Side-chain changes in a minibinder designed against a PilZ protein

The target was a type IV pilus assembly PilZ protein from Desulfovibrionales, possibly a single domain of it. Its site was a largely hydrophobic helical surface bordered by loops and acidic residues.

Target sequence: MKTQDRKYSRVNTRIKAYMRRTVFDDSLPLFSSTLVGDTDDHAVKNLYGSHLPRELINFLQQMDEKVNMILSLINRETIQADFPLQGEVLEISGAGLKFTSQEDFEEGENMEMVLLLSQVPLRIVGMVGRIHRCEKVQGVPVWAVQYASIRDVDREKIVQFVFQEQREHIRGRKNENEPG

Starting 71-residue binder: SREPYLALAPSLRRRYRRYRAIRDEFQRRLRRVPPDSRRARLYRALTRLFDALLRLLAAMYRATVRMIRAA

Predicted structure:
Amino acid sequence: MKTQDRKYSRVNTRIKAYMRRTVFDDSLPLFSSTLVGDTDDHAVKNLYGSHLPRELINFLQQMDEKVNMILSLINRETIQADFPLQGEVLEISGAGLKFTSQEDFEEGENMEMVLLLSQVPLRIVGMVGRIHRCEKVQGVPVWAVQYASIRDVDREKIVQFVFQEQREHIRGRKNENEPG
Amino acid sequence: SREPYLALAPSLRRRYRRYRAIRDEFQRRLRRVPPDSRRARLYRALTRLFDALLRLLAAMYRATVRMIRAA
């Protein structure tokens, strides 16, 4: 088995995809993980090592938390309104994915996609992908997609998701075989 | 001492940049929806909210700089 031919690890999964057709493969996706309330503000963490009043630090934290809540609510509503095609991702990597859907597609089509990596809390990534091929699995069409346009931060979130899912699969098997 | 304010200033600047990116995103979405729609009213309200947050962060930043200079 030649795992060295692949740049990105893969994992089997069952996550929801929302999609819309697009003409161009170089458009920036509408959604990004940076706008969905995923804050990485190390400066706030550093403030707890300072002599600033705790009320000020707490206020800044609470402001960020409320902003994150607003973004989560707005983005959840907007996804279903703007991305009417739905599917389920069966396999994912940093380079592409495979999905199934009740909808019909064509090879070469470009799709803007929003993937729900988690629903609570809401974690999403966005990309433009091109349908590369259709495979039949037990009579069901499975569409293979290569990412045509994806932000680096979203690709990194996918890579982290794959790694975490692989670890959870290993941990789950240990718990079944090693009780206590 | 001015050391706590030296830590606060970059935190406020990063937060300002983030909230500005969010406000700009809602302005972009506003241009893509019908102007009489419920979503247009929502995006205008969110833009106004983030404009107010940006003004607050800017005021906090200016106050922080004054505390650094006064020390």

All structures and outcomes below were computed, and remain plausible predictions that no measurement has checked.

The binder initially laid two helices against the site. Its Arg15 and Tyr19 engaged target Asp64, while Phe50, Leu53 and Leu57 covered target Met63 and Val67. Each candidate carried binder changes and was compared with the template, the best design up to that point.

The candidate p.Arg15Gln/p.Leu46Ile/p.Phe50Lys was predicted to be severely harmful. It could not be placed reliably on the target. Arg15 had formed salt bridges with target Asp41 and Asp64, while Leu46 and Phe50 had touched target Ile74 and Val67, respectively. Lost charge pairing and a lysine facing hydrophobic surface were both plausible causes.

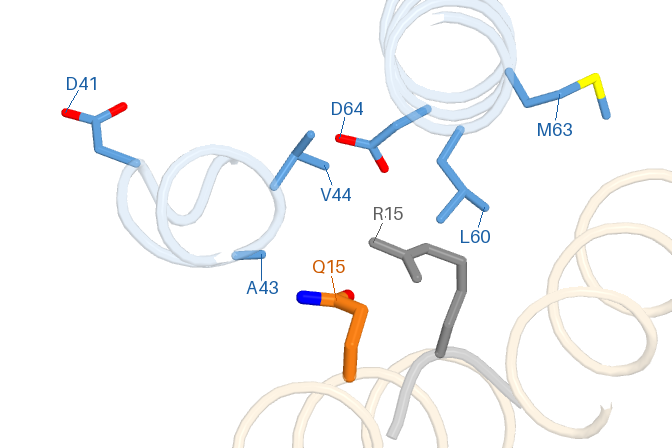
Binder p.Arg15Gln, with the old side chain gray, the new one orange and target residues, including Asp41 and Asp64, blue. The close-ups each come from a single predicted structure, whose polar contacts are dashed; the discussion ignores those that don't recur across predictions.

The pair p.Pro10Ala/p.Val65Gln was predicted to be harmless. Neither position made a lasting target contact before or after.

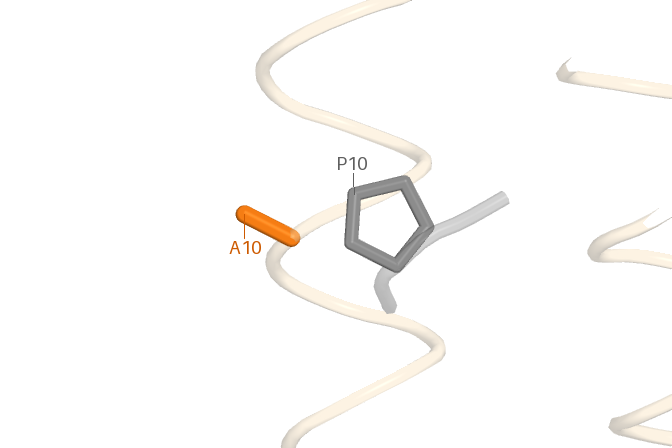
Binder p.Pro10Ala, with no target residue close enough to draw.

For p.Arg14Tyr/p.Gln27Arg/p.Asp36Gly, the prediction was neutral. Arg14 had grazed target Asp41 and Ala43; the tyrosine lay against target Asp40 and hydrogen-bonded to the Asp38 backbone, without evident benefit. The other positions stayed outside the interface.

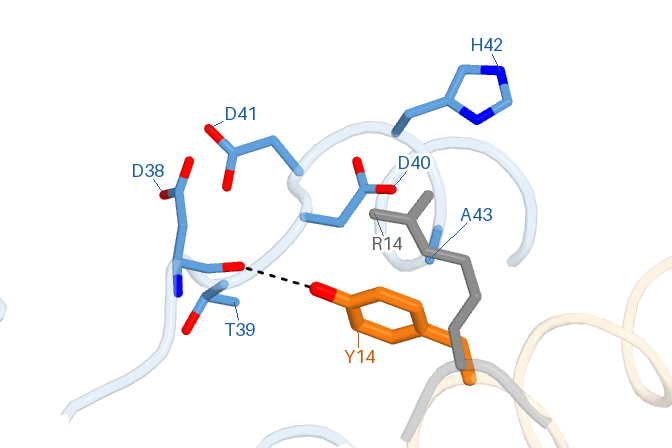
Binder p.Arg14Tyr beside target Asp38 and Asp40.

Combining p.Ser11Tyr/p.Phe26Leu/p.Met67Ala was predicted to be harmless. Tyr11 kept the serine's contact with target Leu47 and added Ala43, Val44 and Leu60, whereas Leu26 lost the phenylalanine's contacts with target Leu71 and Ile74. Gain and loss may have cancelled; position 67 made no steady contact.

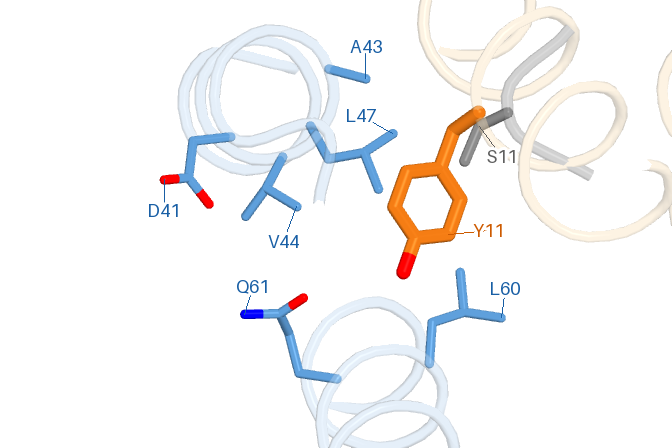
Binder p.Ser11Tyr among target Ala43, Val44, Leu47 and Leu60.

The changes p.Leu8Thr/p.Arg14Gln/p.Leu53Asp were predicted to be very harmful. Thr8 still touched target Leu52, and position 14 remained peripheral. Asp53 gained a salt bridge to target Lys66 but put a charge against Met63, where leucine had rested, probably at a greater cost in lost hydration.

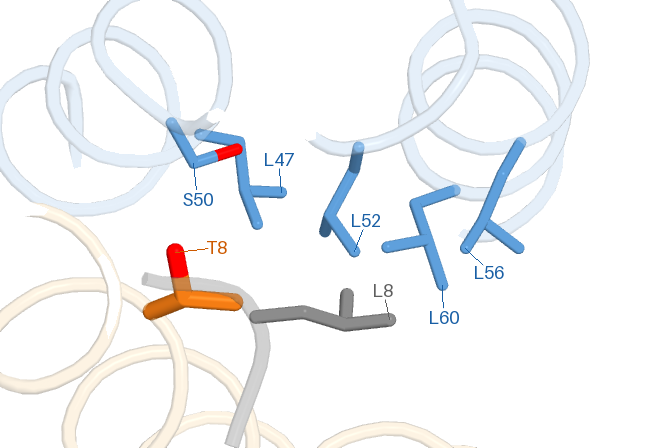
Binder p.Leu8Thr near target Leu52 and Leu56.

The candidate p.Ser1Asn/p.Val65Gln was predicted to make little difference. Neither the old nor the new side chains engaged the target consistently.

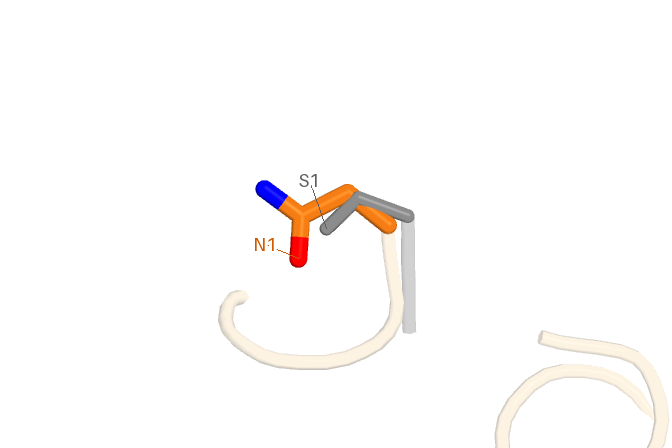
Binder p.Ser1Asn, with no target residue within drawing range.

Together, p.Ser11Ala/p.Arg14Phe/p.Leu42Met were predicted to be harmless. Ala11 lost contact with target Leu47, Phe14 reached target His42, and Met42 preserved the leucine's contact with target Ile74. These binder positions appeared tolerant.

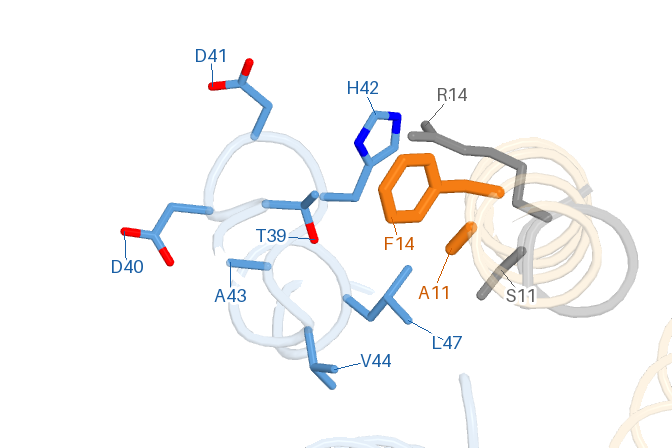
Binder p.Ser11Ala/p.Arg14Phe near target His42 and Leu47.

A neutral effect was predicted for p.Arg14Tyr/p.Val33Ala/p.Ala52Arg. Tyr14 only brushed target Ala43, much as arginine had, and the other positions remained off the interface.

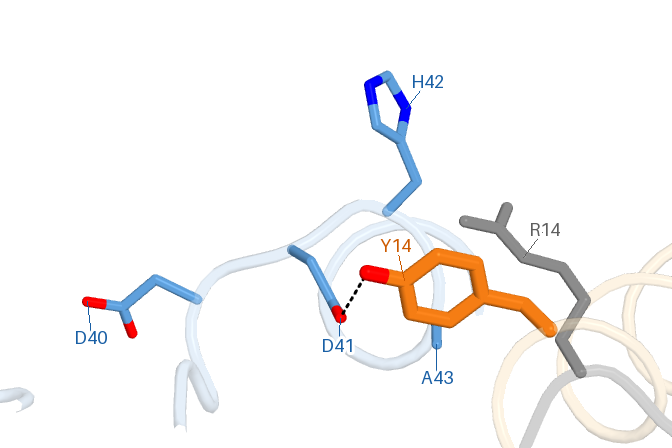
Binder p.Arg14Tyr alongside target Asp40 to Ala43.

The set p.Arg14Tyr/p.Tyr43Phe/p.Ala52Arg was predicted to be harmless. Tyr14 now skimmed target Asp38 and Thr39, suggesting that it had no settled partner. Phe43 kept a marginal contact with target Ile74 and lost one with Thr78.

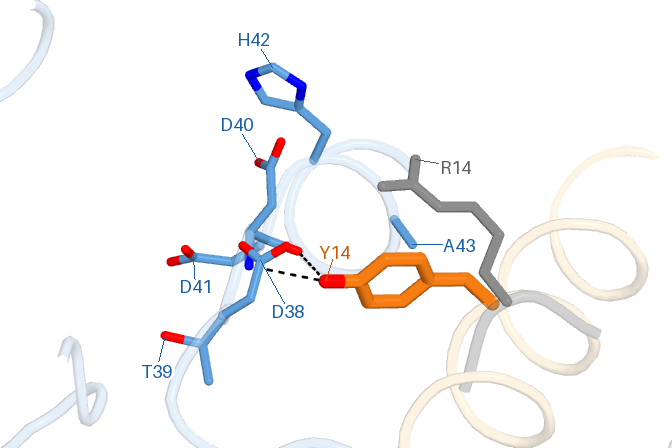
Binder p.Arg14Tyr near target Asp38 and Thr39.

The candidate p.Pro4Leu/p.Arg15Val/p.Tyr19Leu was predicted to be highly harmful, and no dependable bound arrangement emerged. Pro4 had rested on target His51 and Leu52. The other changes removed the charged and hydroxyl groups that had bonded to target Asp64, a likely cause, although none was tested alone.

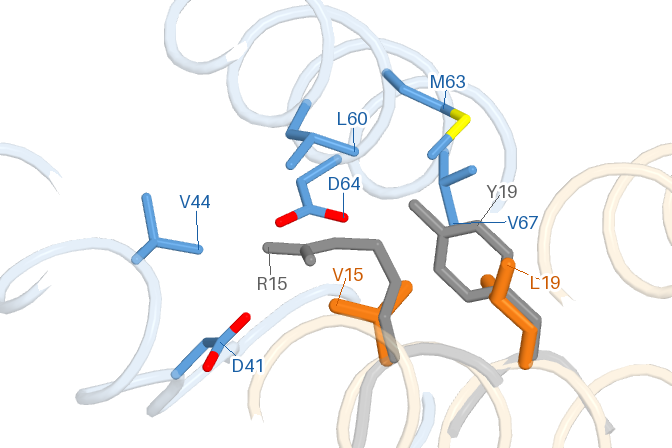
Binder p.Arg15Val/p.Tyr19Leu, overlaid on the template's pose, near target Met63, Asp64 and Val67.

The changes p.Leu6Glu/p.Arg29Trp/p.Arg55Asp were predicted to be helpful, and all were carried into the template. Arg29 had hydrogen-bonded to target Asn75. Trp29 instead nestled among target Leu30, Phe31, Leu35, Ile74 and Thr78 and hydrogen-bonded to the Leu30 backbone. An indole suits such a recess, offering a broad nonpolar face and an NH donor. Nearby, binder Glu25 gained a salt bridge to target Arg151, and binder Arg28 reached target Leu28 and Pro29. Positions 6 and 55 lacked steady contacts, making tryptophan the likeliest, though unproven, contributor.

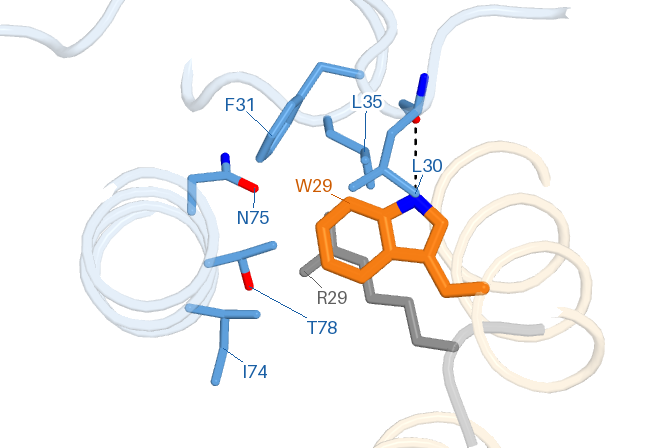
Binder p.Arg29Trp among target Leu30, Phe31, Leu35, Ile74 and Thr78.

Introducing p.Leu49Ser/p.Leu53Pro/p.Leu57Asp was predicted to be severely harmful, leaving the binder's placement uncertain. Leu53 and Leu57 had covered target Met63, and Leu49 had grazed target Ile70. Polar replacements probably spoiled this hydrophobic face, and proline may have distorted the helix.

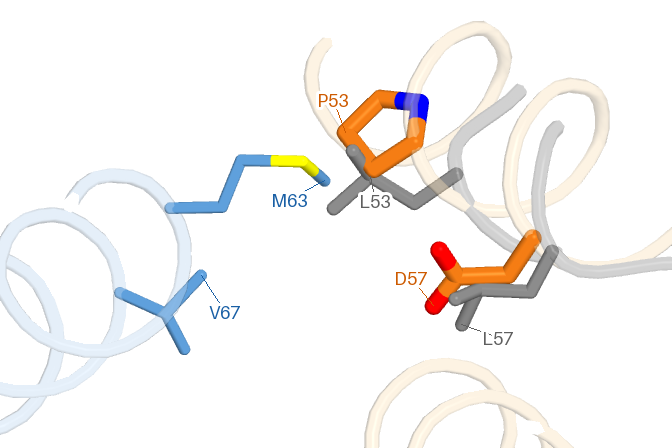
Binder p.Leu53Pro/p.Leu57Asp with target Met63 and Val67.

The pair p.Tyr19Glu/p.Glu25Tyr was predicted to be very harmful. Glu19 lost the ring's contact with target Met63 and replaced a hydrogen bond to Asp64 with probable charge repulsion. Tyr25 gained contacts with target Leu30, Phe31 and Asp82 but gave up the salt bridge to target Arg151.

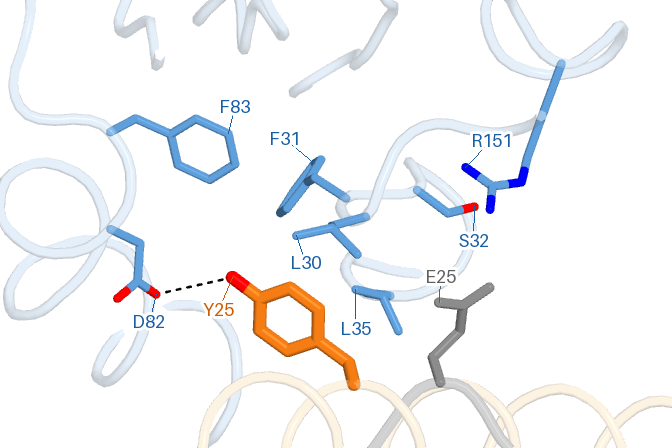
Binder p.Glu25Tyr near target Leu30, Phe31, Asp82 and Arg151.

The pair p.Thr47Ile/p.Asp51Asn was predicted to be helpful and joined the template. Neither position steadily touched the target before or after, so direct contacts did not explain the gain. Elsewhere, binder Glu25 and Phe26 reached target Thr34 and Leu35, respectively, while binder Arg28 released target Leu28 and Pro29.

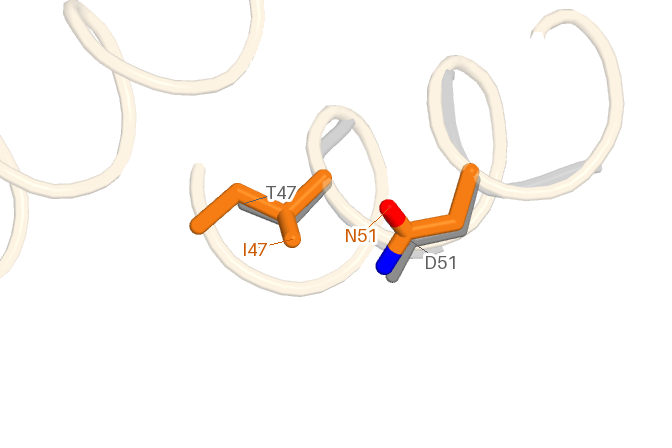
Binder p.Thr47Ile/p.Asp51Asn, with no target residue near enough to show.

In combination, p.Pro4Arg/p.Arg14Leu/p.Trp29Asn were predicted to be highly harmful. Asn29 retained the backbone hydrogen bond to target Leu30 but lost Phe31, Leu35 and Thr78, suggesting that the bond could not substitute for the ring's bulk. Leu14 also forfeited a salt bridge that arginine made with target Asp40 in this template, while Arg4 still touched target Leu52.

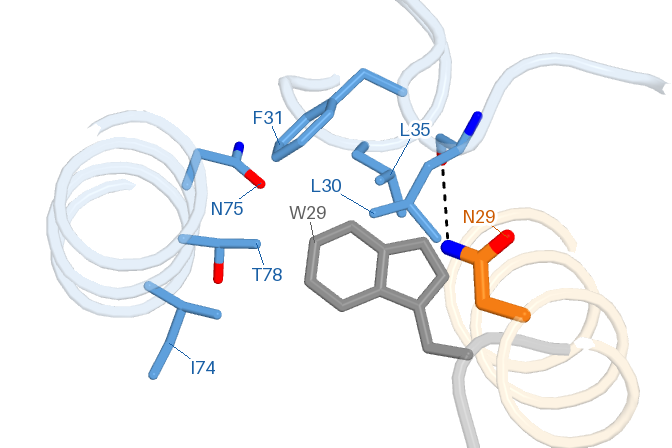
Binder p.Trp29Asn beside target Leu30, Phe31, Leu35 and Thr78.

The candidate p.Tyr19Leu/p.Phe50Leu was predicted to be strongly harmful. Leu19 kept contact with target Val67 but lost Met63 and the hydrogen bond to Asp64; Leu50 no longer held target Val67. Hydrophobicity alone seemed insufficient at one or both aromatic positions.

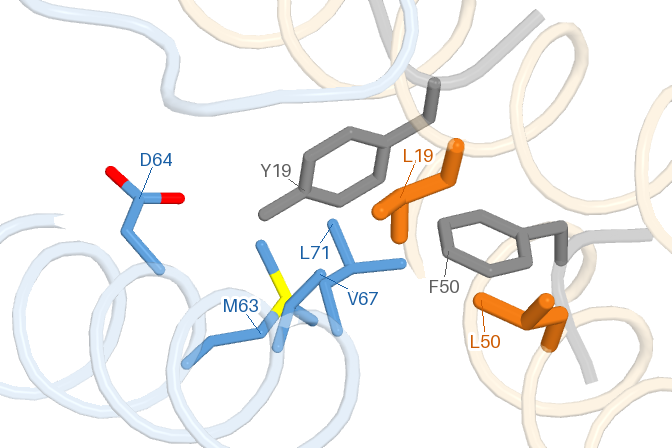
Binder p.Tyr19Leu/p.Phe50Leu facing target Met63, Asp64 and Val67.

For p.Glu25Ser/p.Trp29Val/p.Arg32Tyr, a very harmful effect was predicted. Val29, presumably too short, maintained none of the tryptophan's contacts, and Ser25 lost the salt bridge to target Arg151. Tyr32 removed a positive charge near target Arg20, but also a hydrogen bond to the backbone of target Leu28.

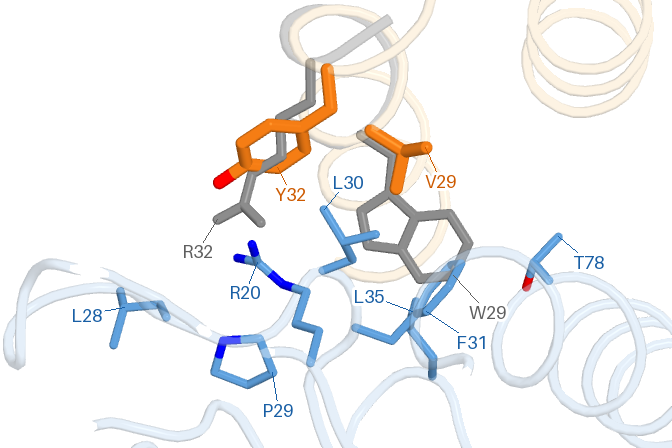
Binder p.Trp29Val/p.Arg32Tyr near target Arg20, Leu28, Leu30 and Phe31.

The set p.Trp29Arg/p.Leu42Met/p.Leu53Pro was predicted to be severely harmful. Arg29 merely skimmed the recess that tryptophan had filled. Met42 and Pro53 kept only glancing contacts with target Ile74 and Met63, respectively. Looser packing and helix strain from proline may both have contributed.

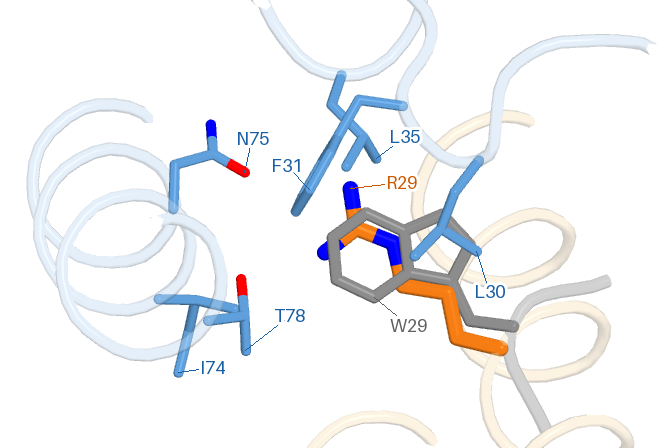
Binder p.Trp29Arg near target Phe31, Leu35, Asn75 and Thr78.

The best design overall carried p.Leu6Glu/p.Arg29Trp/p.Thr47Ile/p.Asp51Asn/p.Arg55Asp. It was predicted to be far better than the start, with a confidently modelled interface.

Final binder sequence: SREPYEALAPSLRRRYRRYRAIRDEFQRWLRRVPPDSRRARLYRALIRLFNALLDLLAAMYRATVRMIRAA

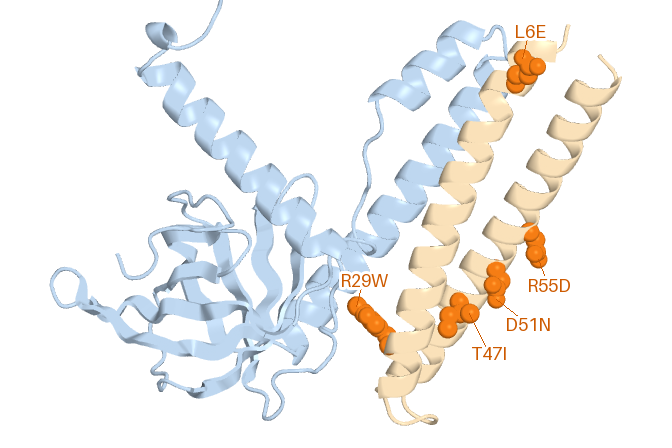
The final complex, with the target pale blue, the binder pale orange and side chains differing from the start as orange spheres.

The predictions favored a hydrophobic binder face over target Met63 and Val67, with aromatic Tyr19 and Phe50 and aliphatic Leu53 and Leu57. Target Asp64 appeared best served by the positive charge of binder Arg15 and the hydroxyl of Tyr19. At binder position 29, they favored a large ring bearing a hydrogen-bond donor against target Leu30, Phe31 and Leu35, with acidic binder Glu25 opposite target Arg151. Binder Ile47 and Asn51 were favored together for unclear reasons, while positions 11 and 14 accepted varied side chains. Because changes came in groups, these individual roles remained inferences. The predictions argued against charges in the hydrophobic face, an acid beside target Asp64, proline within the second helix, and smaller side chains at binder positions 19, 29 and 50.